A nanobody against a DUF1104 protein from Sulfurimonas

The binder covered a largely helical surface of the target, a DUF1104 domain-containing protein from Sulfurimonas, where hydrophobic side chains lay among lysines, glutamates and serines.

Target sequence: MKKITFAIIMTFTFTGSIYANECLESLNKYNEYSDLSKDATDNKIKLKHESASMDYLKKVSIYCDHLKEEEREDIEQVLEDYKKK

Starting nanobody: QVQLQESGGGLVQAGGSLRLSCAASGSISNINFMGWYRQAPGKQRELVAHSSSGGITNYADSVKGRFTISRDNAKNTVYLQMNSLKPEDTAVYYCNALRKPGVLKVDDYWGQGTQVTVSS

The predicted pose of the binder on its target:
């Protein structure tokens, strides 16, 4: 069984809004494609990853802007906890 | 808050050229992307070109080879050189900037738009 999206995003327990889940997924994808763009040596691949990173950054703007304050605080805590692993 | 100020639009005959400018001011740290969208009457707004802070540029297929985006990071200004203009390039052109001041904070700023009209 594949759990790539939620294993990458978190061990997180959001029963929250669709916006909270999309915010985290979009943020993880933005970071992933931003890193792939920086690491790519072929210019065509680099452009593809950079364009994808921009698309996900726009989604972060959309979904994370709709978060309630409590949801934002929960996500920030979860991300901070993930970094400490 | 970021303010985007466009300039350079106008009326031009087919085959002509225009250069659009967009200057960002205000809280301008952490601008990740700047670029141009356009919207013709009755159509959806579409990406024309964008430039990342790292200098990577991308273009819509319809403008490749005719339009050139450039970015002056010191001035937080993006330019769109439009050559070989066609009537189908007629649209309102919007400057766009994506700024990420925090982990979950992304601001998507739009200018008021500048009209480009290409006569046959």
């Amino acid at each position: 069984m594949k759990k790539i999206t939620f294993a990458i995003i978190m061990t997180f327990t959001f029963t929250g809004s669709i916006y909270a889940n999309e915010c985290l997924e979009s943020l993880n994808k933005y970071n992933e494609y931003s890193d792939l763009s920086k690491d790519a040596t072929d210019n065509k691949i680099k452009l593809k990853h950079e364009s994808a990173s921009m698309d996900y950054l726009k989604k972060v703007s959309i979904y994370c802007d709709h978060l309630k304050e409590e949801e934002r605080e929960d996500i920030e805590q979860v991300l901070e906890d993930y970094k400490k692993k | 808050q970021v303010q985007l100020q466009e300039s350079g639009g106008g009326l031009v005959q087919a085959g002509g050229s225009l250069r659009l400018s967009c200057a960002a001011s205000g809280s301008i740290s952490n601008i990740n992307f700047m670029g141009w969208y356009r919207q013709a009457p009755g159509k959806q707004r579409e990406l024309v070109a964008h430039s990342s802070s790292g200098g990577i540029t991308n273009y819509a297929d319809s403008v490749k080879g005719r339009f050139t985006i450039s970015r002056d990071n010191a001035k937080n200004t993006v330019y769109l050189q439009m050559n070989s203009l066609k009537p189908e390039d007629t649209a309102v052109y919007y400057c766009n900037a994506l700024r990420k001041p925090g982990v979950l904070k992304v601001d998507d700023y739009w200018g008021q738009g500048t009209q480009v009209t290409v006569s046959s």

Numbering runs sequentially along each chain, not by an antibody scheme. All structures were modelled, and every binding outcome is a prediction drawn from them rather than a measurement.

At the start, the binder's CDR1 placed Phe33 against target Glu50, Ser53, Met54 and Leu57. CDR2 covered the target from Lys46 to Met54, while CDR3 reached from target Leu57 and Lys58 across to Arg72, Ile75 and Glu76. Each variant was compared with the parent, the best design so far. Changes always refer to binder residues.

With Leu98Val + Lys100Asn, predicted binding was greatly reduced. In CDR3, Leu98 had rested against target Leu57 and Lys58, and Lys100 against Tyr30 and Leu57. Both replacements were shorter and may have left Leu57 less covered, but the variant could not be placed reliably, so its contacts were unknown.

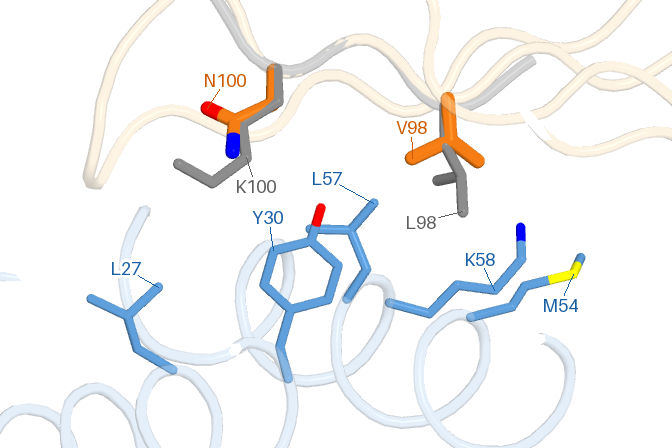
Leu98Val + Lys100Asn near target Tyr30, Leu57 and Lys58, with old side chains gray, new ones orange and target residues blue. These views use one predicted model apiece and draw its polar contacts as dashes; the description keeps to bonds found in a majority of the models.

Phe33Lys + Val106Ile was predicted to be severely damaging. A flexible, charged chain replaced the ring lying on target Met54 and Leu57. Val106 in CDR3, which had touched target Leu57, Val60 and Ser61, also grew larger. No dependable complex emerged, and either change could have been responsible.

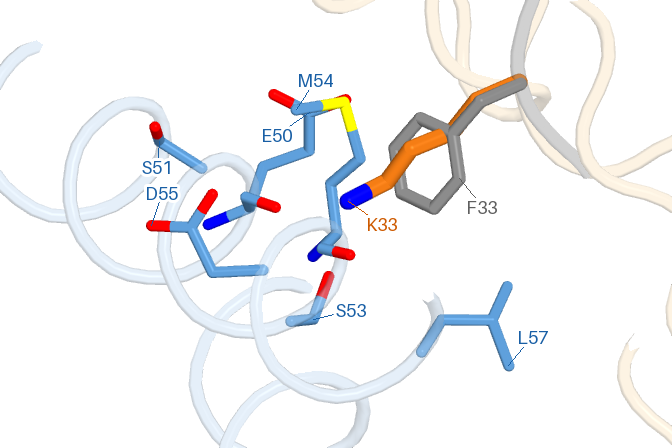
Phe33Lys, overlaid on the parent's pose, near target Glu50, Met54 and Leu57.

Predicted binding was much weaker for Phe33Asn + Leu104Tyr. A small amide offers little of phenylalanine's nonpolar surface, and tyrosine may have been too bulky where CDR3's Leu104 met target Arg72, Ile75 and Glu76. The binding position was too uncertain to check either idea.

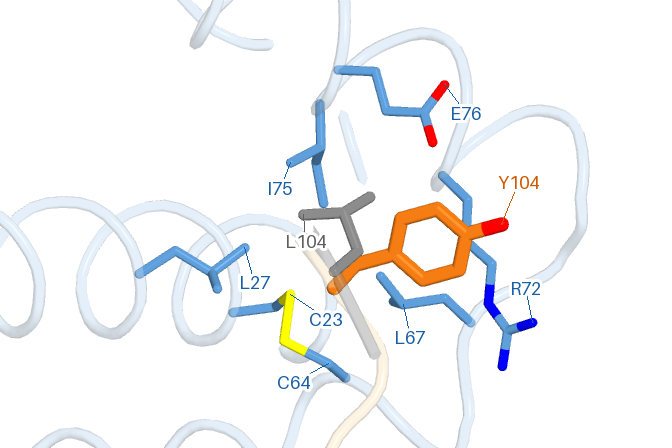
Leu104Tyr near target Arg72, Ile75 and Glu76.

Phe33Leu + Asp108Asn sharply reduced predicted binding, leaving no trustworthy pose. Leucine kept position 33 hydrophobic but lacked the flat ring. Asparagine removed the charge behind the salt bridge from CDR3's Asp108 to target Lys58.

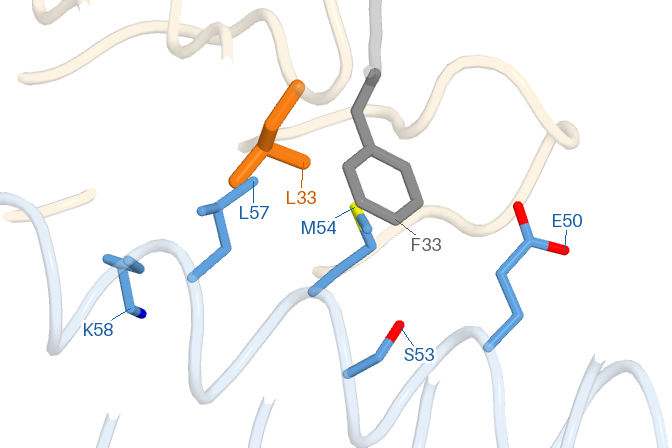
Phe33Leu near target Glu50, Met54 and Leu57.

For Asn96Arg + Leu104Ile, predicted binding was far weaker. Asn96 in CDR3 had hydrogen-bonded to target Lys58, so arginine probably brought like charges together, while isoleucine reshaped the contact with target Ile75. The model settled on no clear arrangement.

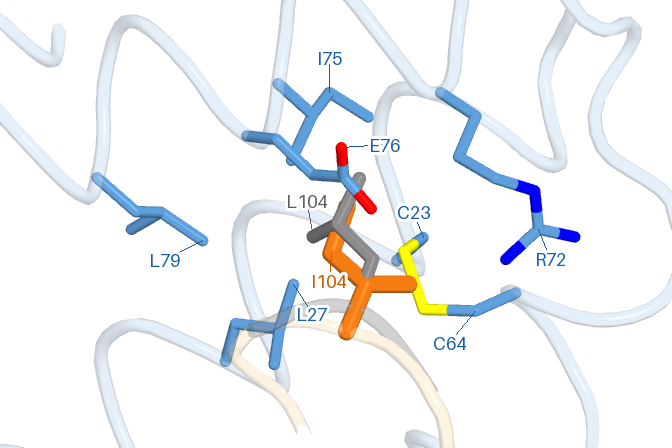
Leu104Ile near target Arg72, Ile75 and Glu76.

Lys100Asp + Leu104Phe was predicted to be highly damaging. Aspartate lacks the long carbon chain that lysine could lay against target Tyr30 and Leu57, and phenylalanine added bulk beside Arg72 and Glu76. With the pose unresolved, these remained only possible causes.

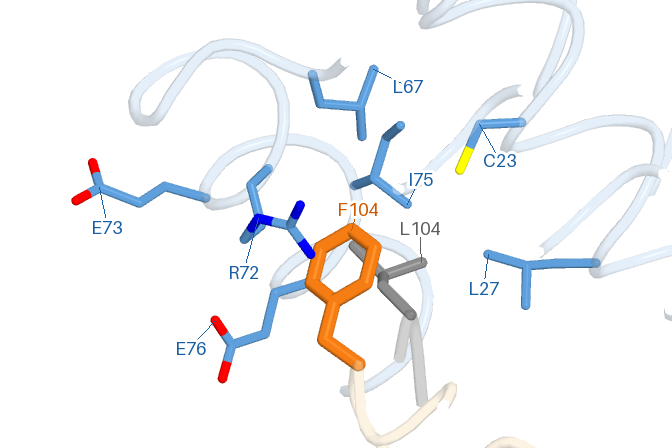
Leu104Phe near target Arg72, Ile75 and Glu76.

Phe33Trp + Asn58Asp reduced predicted binding. Tryptophan offered a larger ring to target Met54. In CDR2, Asn58 had hydrogen-bonded to target Ser51, and aspartate could no longer act as a donor. The new contacts could not be read with confidence.

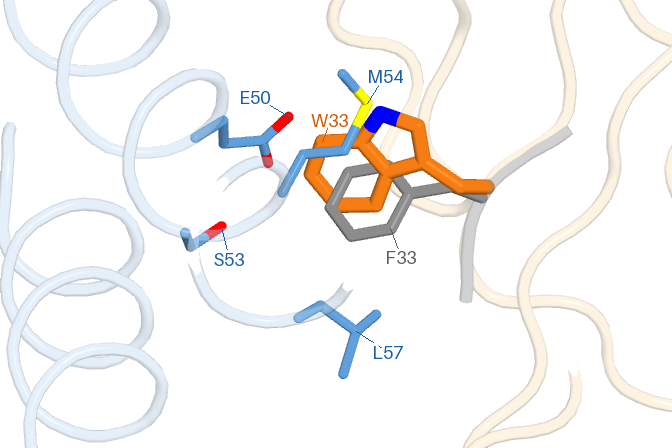
Phe33Trp near target Glu50, Met54 and Leu57.

Predicted binding was weaker with Ser52Thr + Leu104Ile. Threonine added a methyl group where CDR2's Ser52 touched target Glu50, and isoleucine moved the branch at position 104 nearer the backbone. Even these conservative changes left the placement uncertain, with no evident cause.

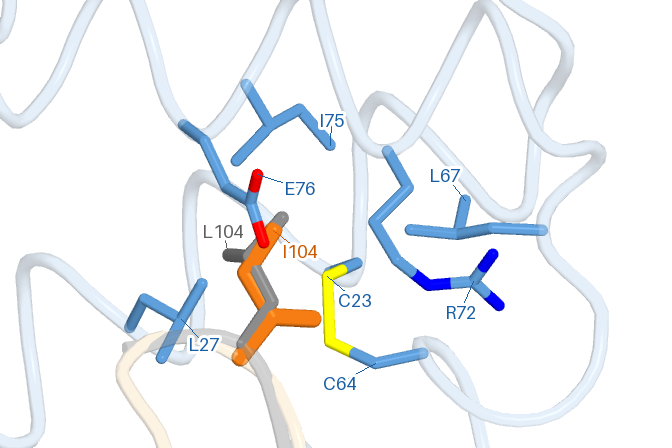
Leu104Ile near target Cys64, Arg72 and Glu76.

His50Gln + Val106Leu greatly reduced predicted binding and gave no credible pose. CDR2 lost the histidine ring that had leaned on target Met54. Leucine may have crowded position 106, whose backbone had hydrogen-bonded to target Ser61.

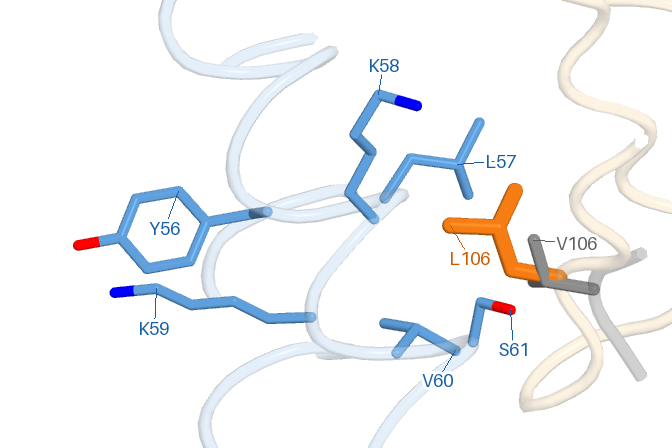
Val106Leu, overlaid on the parent's pose, near target Leu57, Val60 and Ser61.

Phe33Leu + Leu104Arg was predicted to be very damaging. The ring over target Met54 was again removed, and a long positive side chain entered a site bordered by target Arg72. Crowding or repulsion was plausible, although no reliable structure showed it.

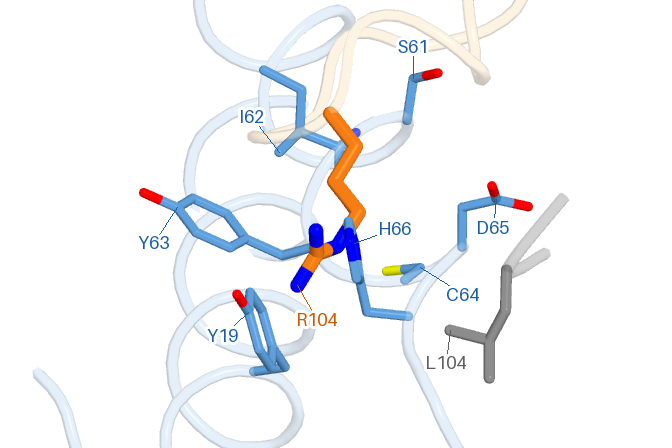
Leu104Arg, overlaid on the parent's pose, near target Ser61, Cys64 and Asp65.

Leu104Thr improved predicted binding. Like leucine, threonine touched target Arg72, Ile75 and Glu76, but its side chain also hydrogen-bonded to Arg72 and Glu76, and a backbone hydrogen bond to Arg72 appeared. The binder's Val103 gained contact with Glu76 too. This partly charged site apparently suited a compact side chain with a hydroxyl, which the other replacements here had not offered. The variant became the parent.

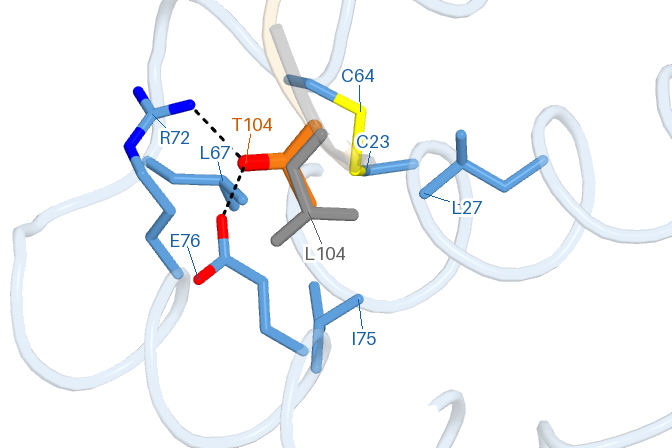
Leu104Thr near target Arg72, Ile75 and Glu76.

Predicted binding was weaker for Phe33Val + Asn58Gly. Valine reached only target Met54, giving up Glu50, Ser53 and Leu57. Glycine lost the hydrogen bond to target Ser51 and merely grazed Met54. Farther away, the bonds from binder Asn96 to target Lys58 and binder Val106 to target Ser61 disappeared, suggesting that the wider interface had loosened.

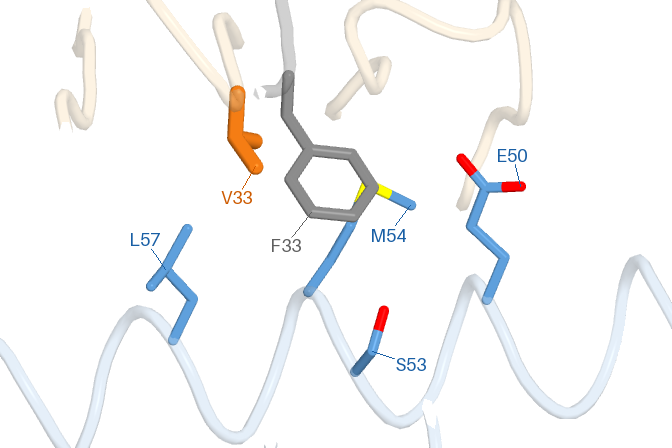
Phe33Val near target Glu50, Met54 and Leu57.

Asn30Ser + Pro101Ala was predicted to be advantageous, and both changes were carried forward. Neither position, in CDR1 and CDR3 respectively, held a lasting contact with the target before or after. Removing proline might have relaxed the loop, but the contacts did not explain the gain.

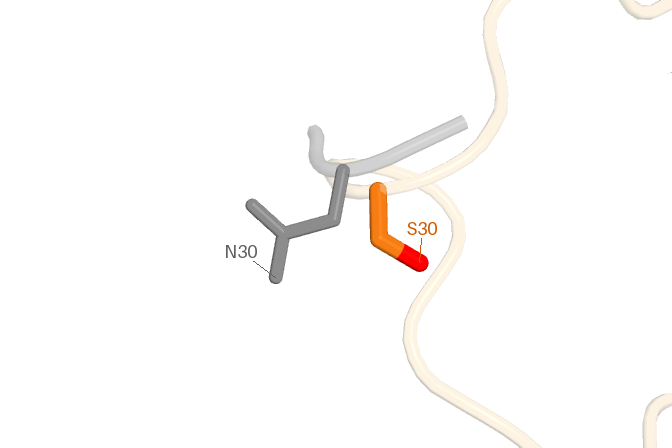
Asn30Ser, with no target residue close enough to be drawn.

With Asn32Lys + Phe33Leu, predicted binding was much weaker. Lysine kept asparagine's contact with target Leu57, but leucine retained only Met54. In CDR2, His50, Ser52 and Ile56 lost their contacts with target Met54, Glu50 and Lys46, respectively. New contacts, including a hydrogen bond from framework Tyr37 to target Lys58, evidently did not compensate. The shrunken reach at position 33 resembled that of valine, though this change was never tested alone.

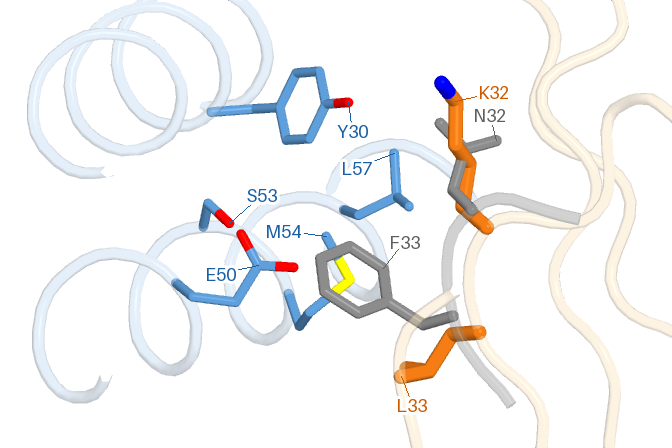
Asn32Lys + Phe33Leu near target Tyr30, Met54 and Leu57.

Predicted binding was stronger with Asn32Met + Gly54Asp, which became the new parent. Methionine kept the contact with target Leu57, a plausible partner for its nonpolar chain, while position 54 in CDR2 made no steady contact either way. The binder's Asn58 switched its hydrogen bond from target Ser51 to the backbone of Leu47, and binder Ile56 lost touch with Leu47. Neither change could be credited separately.

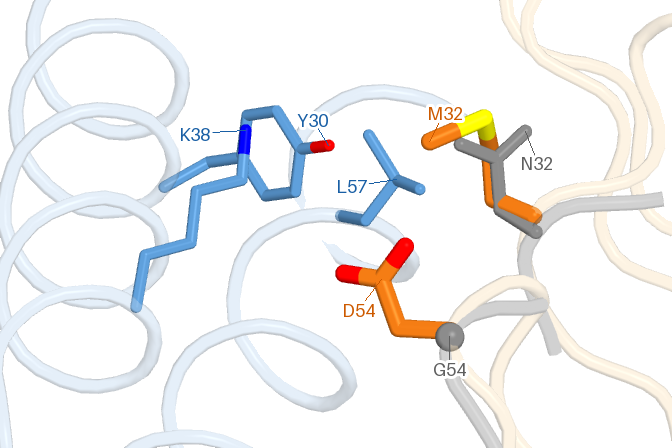
Asn32Met + Gly54Asp near target Tyr30, Lys38 and Leu57.

Asp54Ser + Asp107His left predicted binding essentially unchanged, and the parent was retained. Serine gained a hydrogen bond to target Glu50, while position 107 in CDR3 still only brushed target Ser61. Binder Ile56 and Asn58 both touched target Leu47, and Asn58 returned its hydrogen bond to Ser51, but binder Val106 lost its backbone bond to Ser61. The gains and losses may have cancelled.

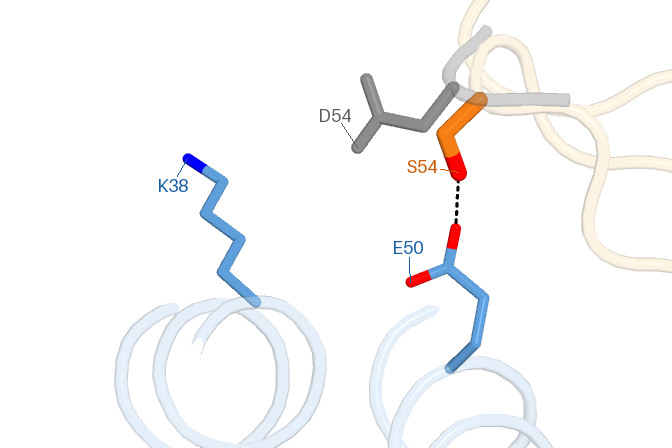
Asp54Ser near target Lys38 and Glu50.

Ile56Arg reduced predicted binding. Arginine kept isoleucine's contacts with target Lys46 and Glu50 and added Leu47, yet formed no salt bridge with Glu50. A positive charge beside Lys46 may have cost more than the extra contact supplied.

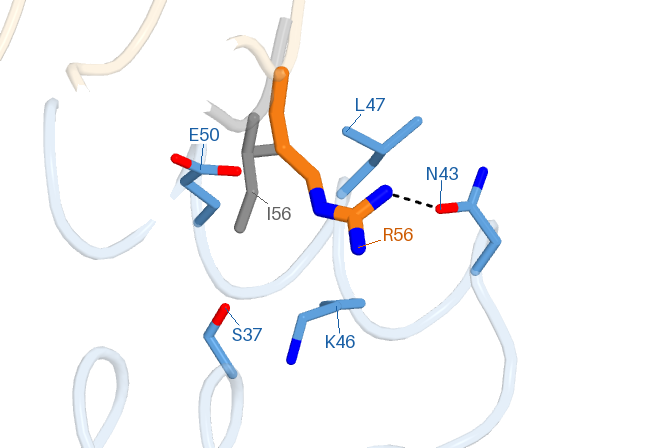
Ile56Arg near target Lys46, Leu47 and Glu50.

The best design overall carried Asn30Ser + Asn32Met + Gly54Asp + Pro101Ala + Leu104Thr. Its predicted binding was much stronger than that of the starting nanobody, although confidence in the modelled interface was only moderate.

Final nanobody: QVQLQESGGGLVQAGGSLRLSCAASGSISSIMFMGWYRQAPGKQRELVAHSSSDGITNYADSVKGRFTISRDNAKNTVYLQMNSLKPEDTAVYYCNALRKAGVTKVDDYWGQGTQVTVSS

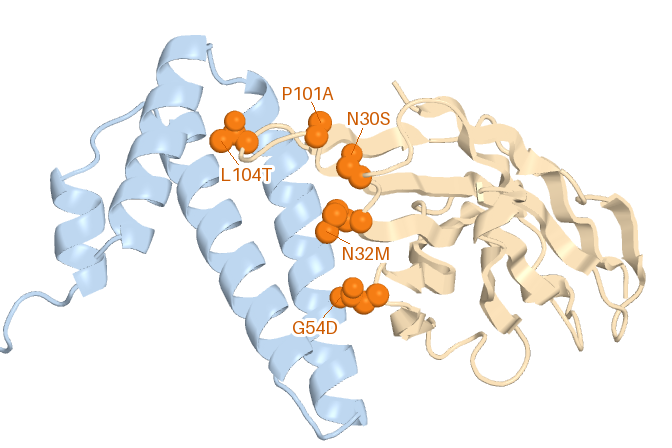
The whole final complex, with the target pale blue, the binder pale orange and side chains differing from the start as orange spheres.

The predictions favored broad, mostly nonpolar cover over target Met54 and Leu57, supplied by binder Phe33 with Met32, His50, Leu98, the long chain of Lys100 and a compact Val106. Around that core they favored matched polar partners: binder Asn96 and Asp108 for target Lys58, a small Ser52 for Glu50, and Asn58 for the Leu47 backbone. The clearest preferences, each isolated by a single change, were for a small hydroxyl-bearing threonine at binder position 104, against target Arg72 and Glu76, and for isoleucine over arginine at 56. The predictions argued against replacing Phe33, placing bulky or purely hydrophobic side chains at 104, and disturbing the partners of Lys58, though most of that evidence came from paired changes.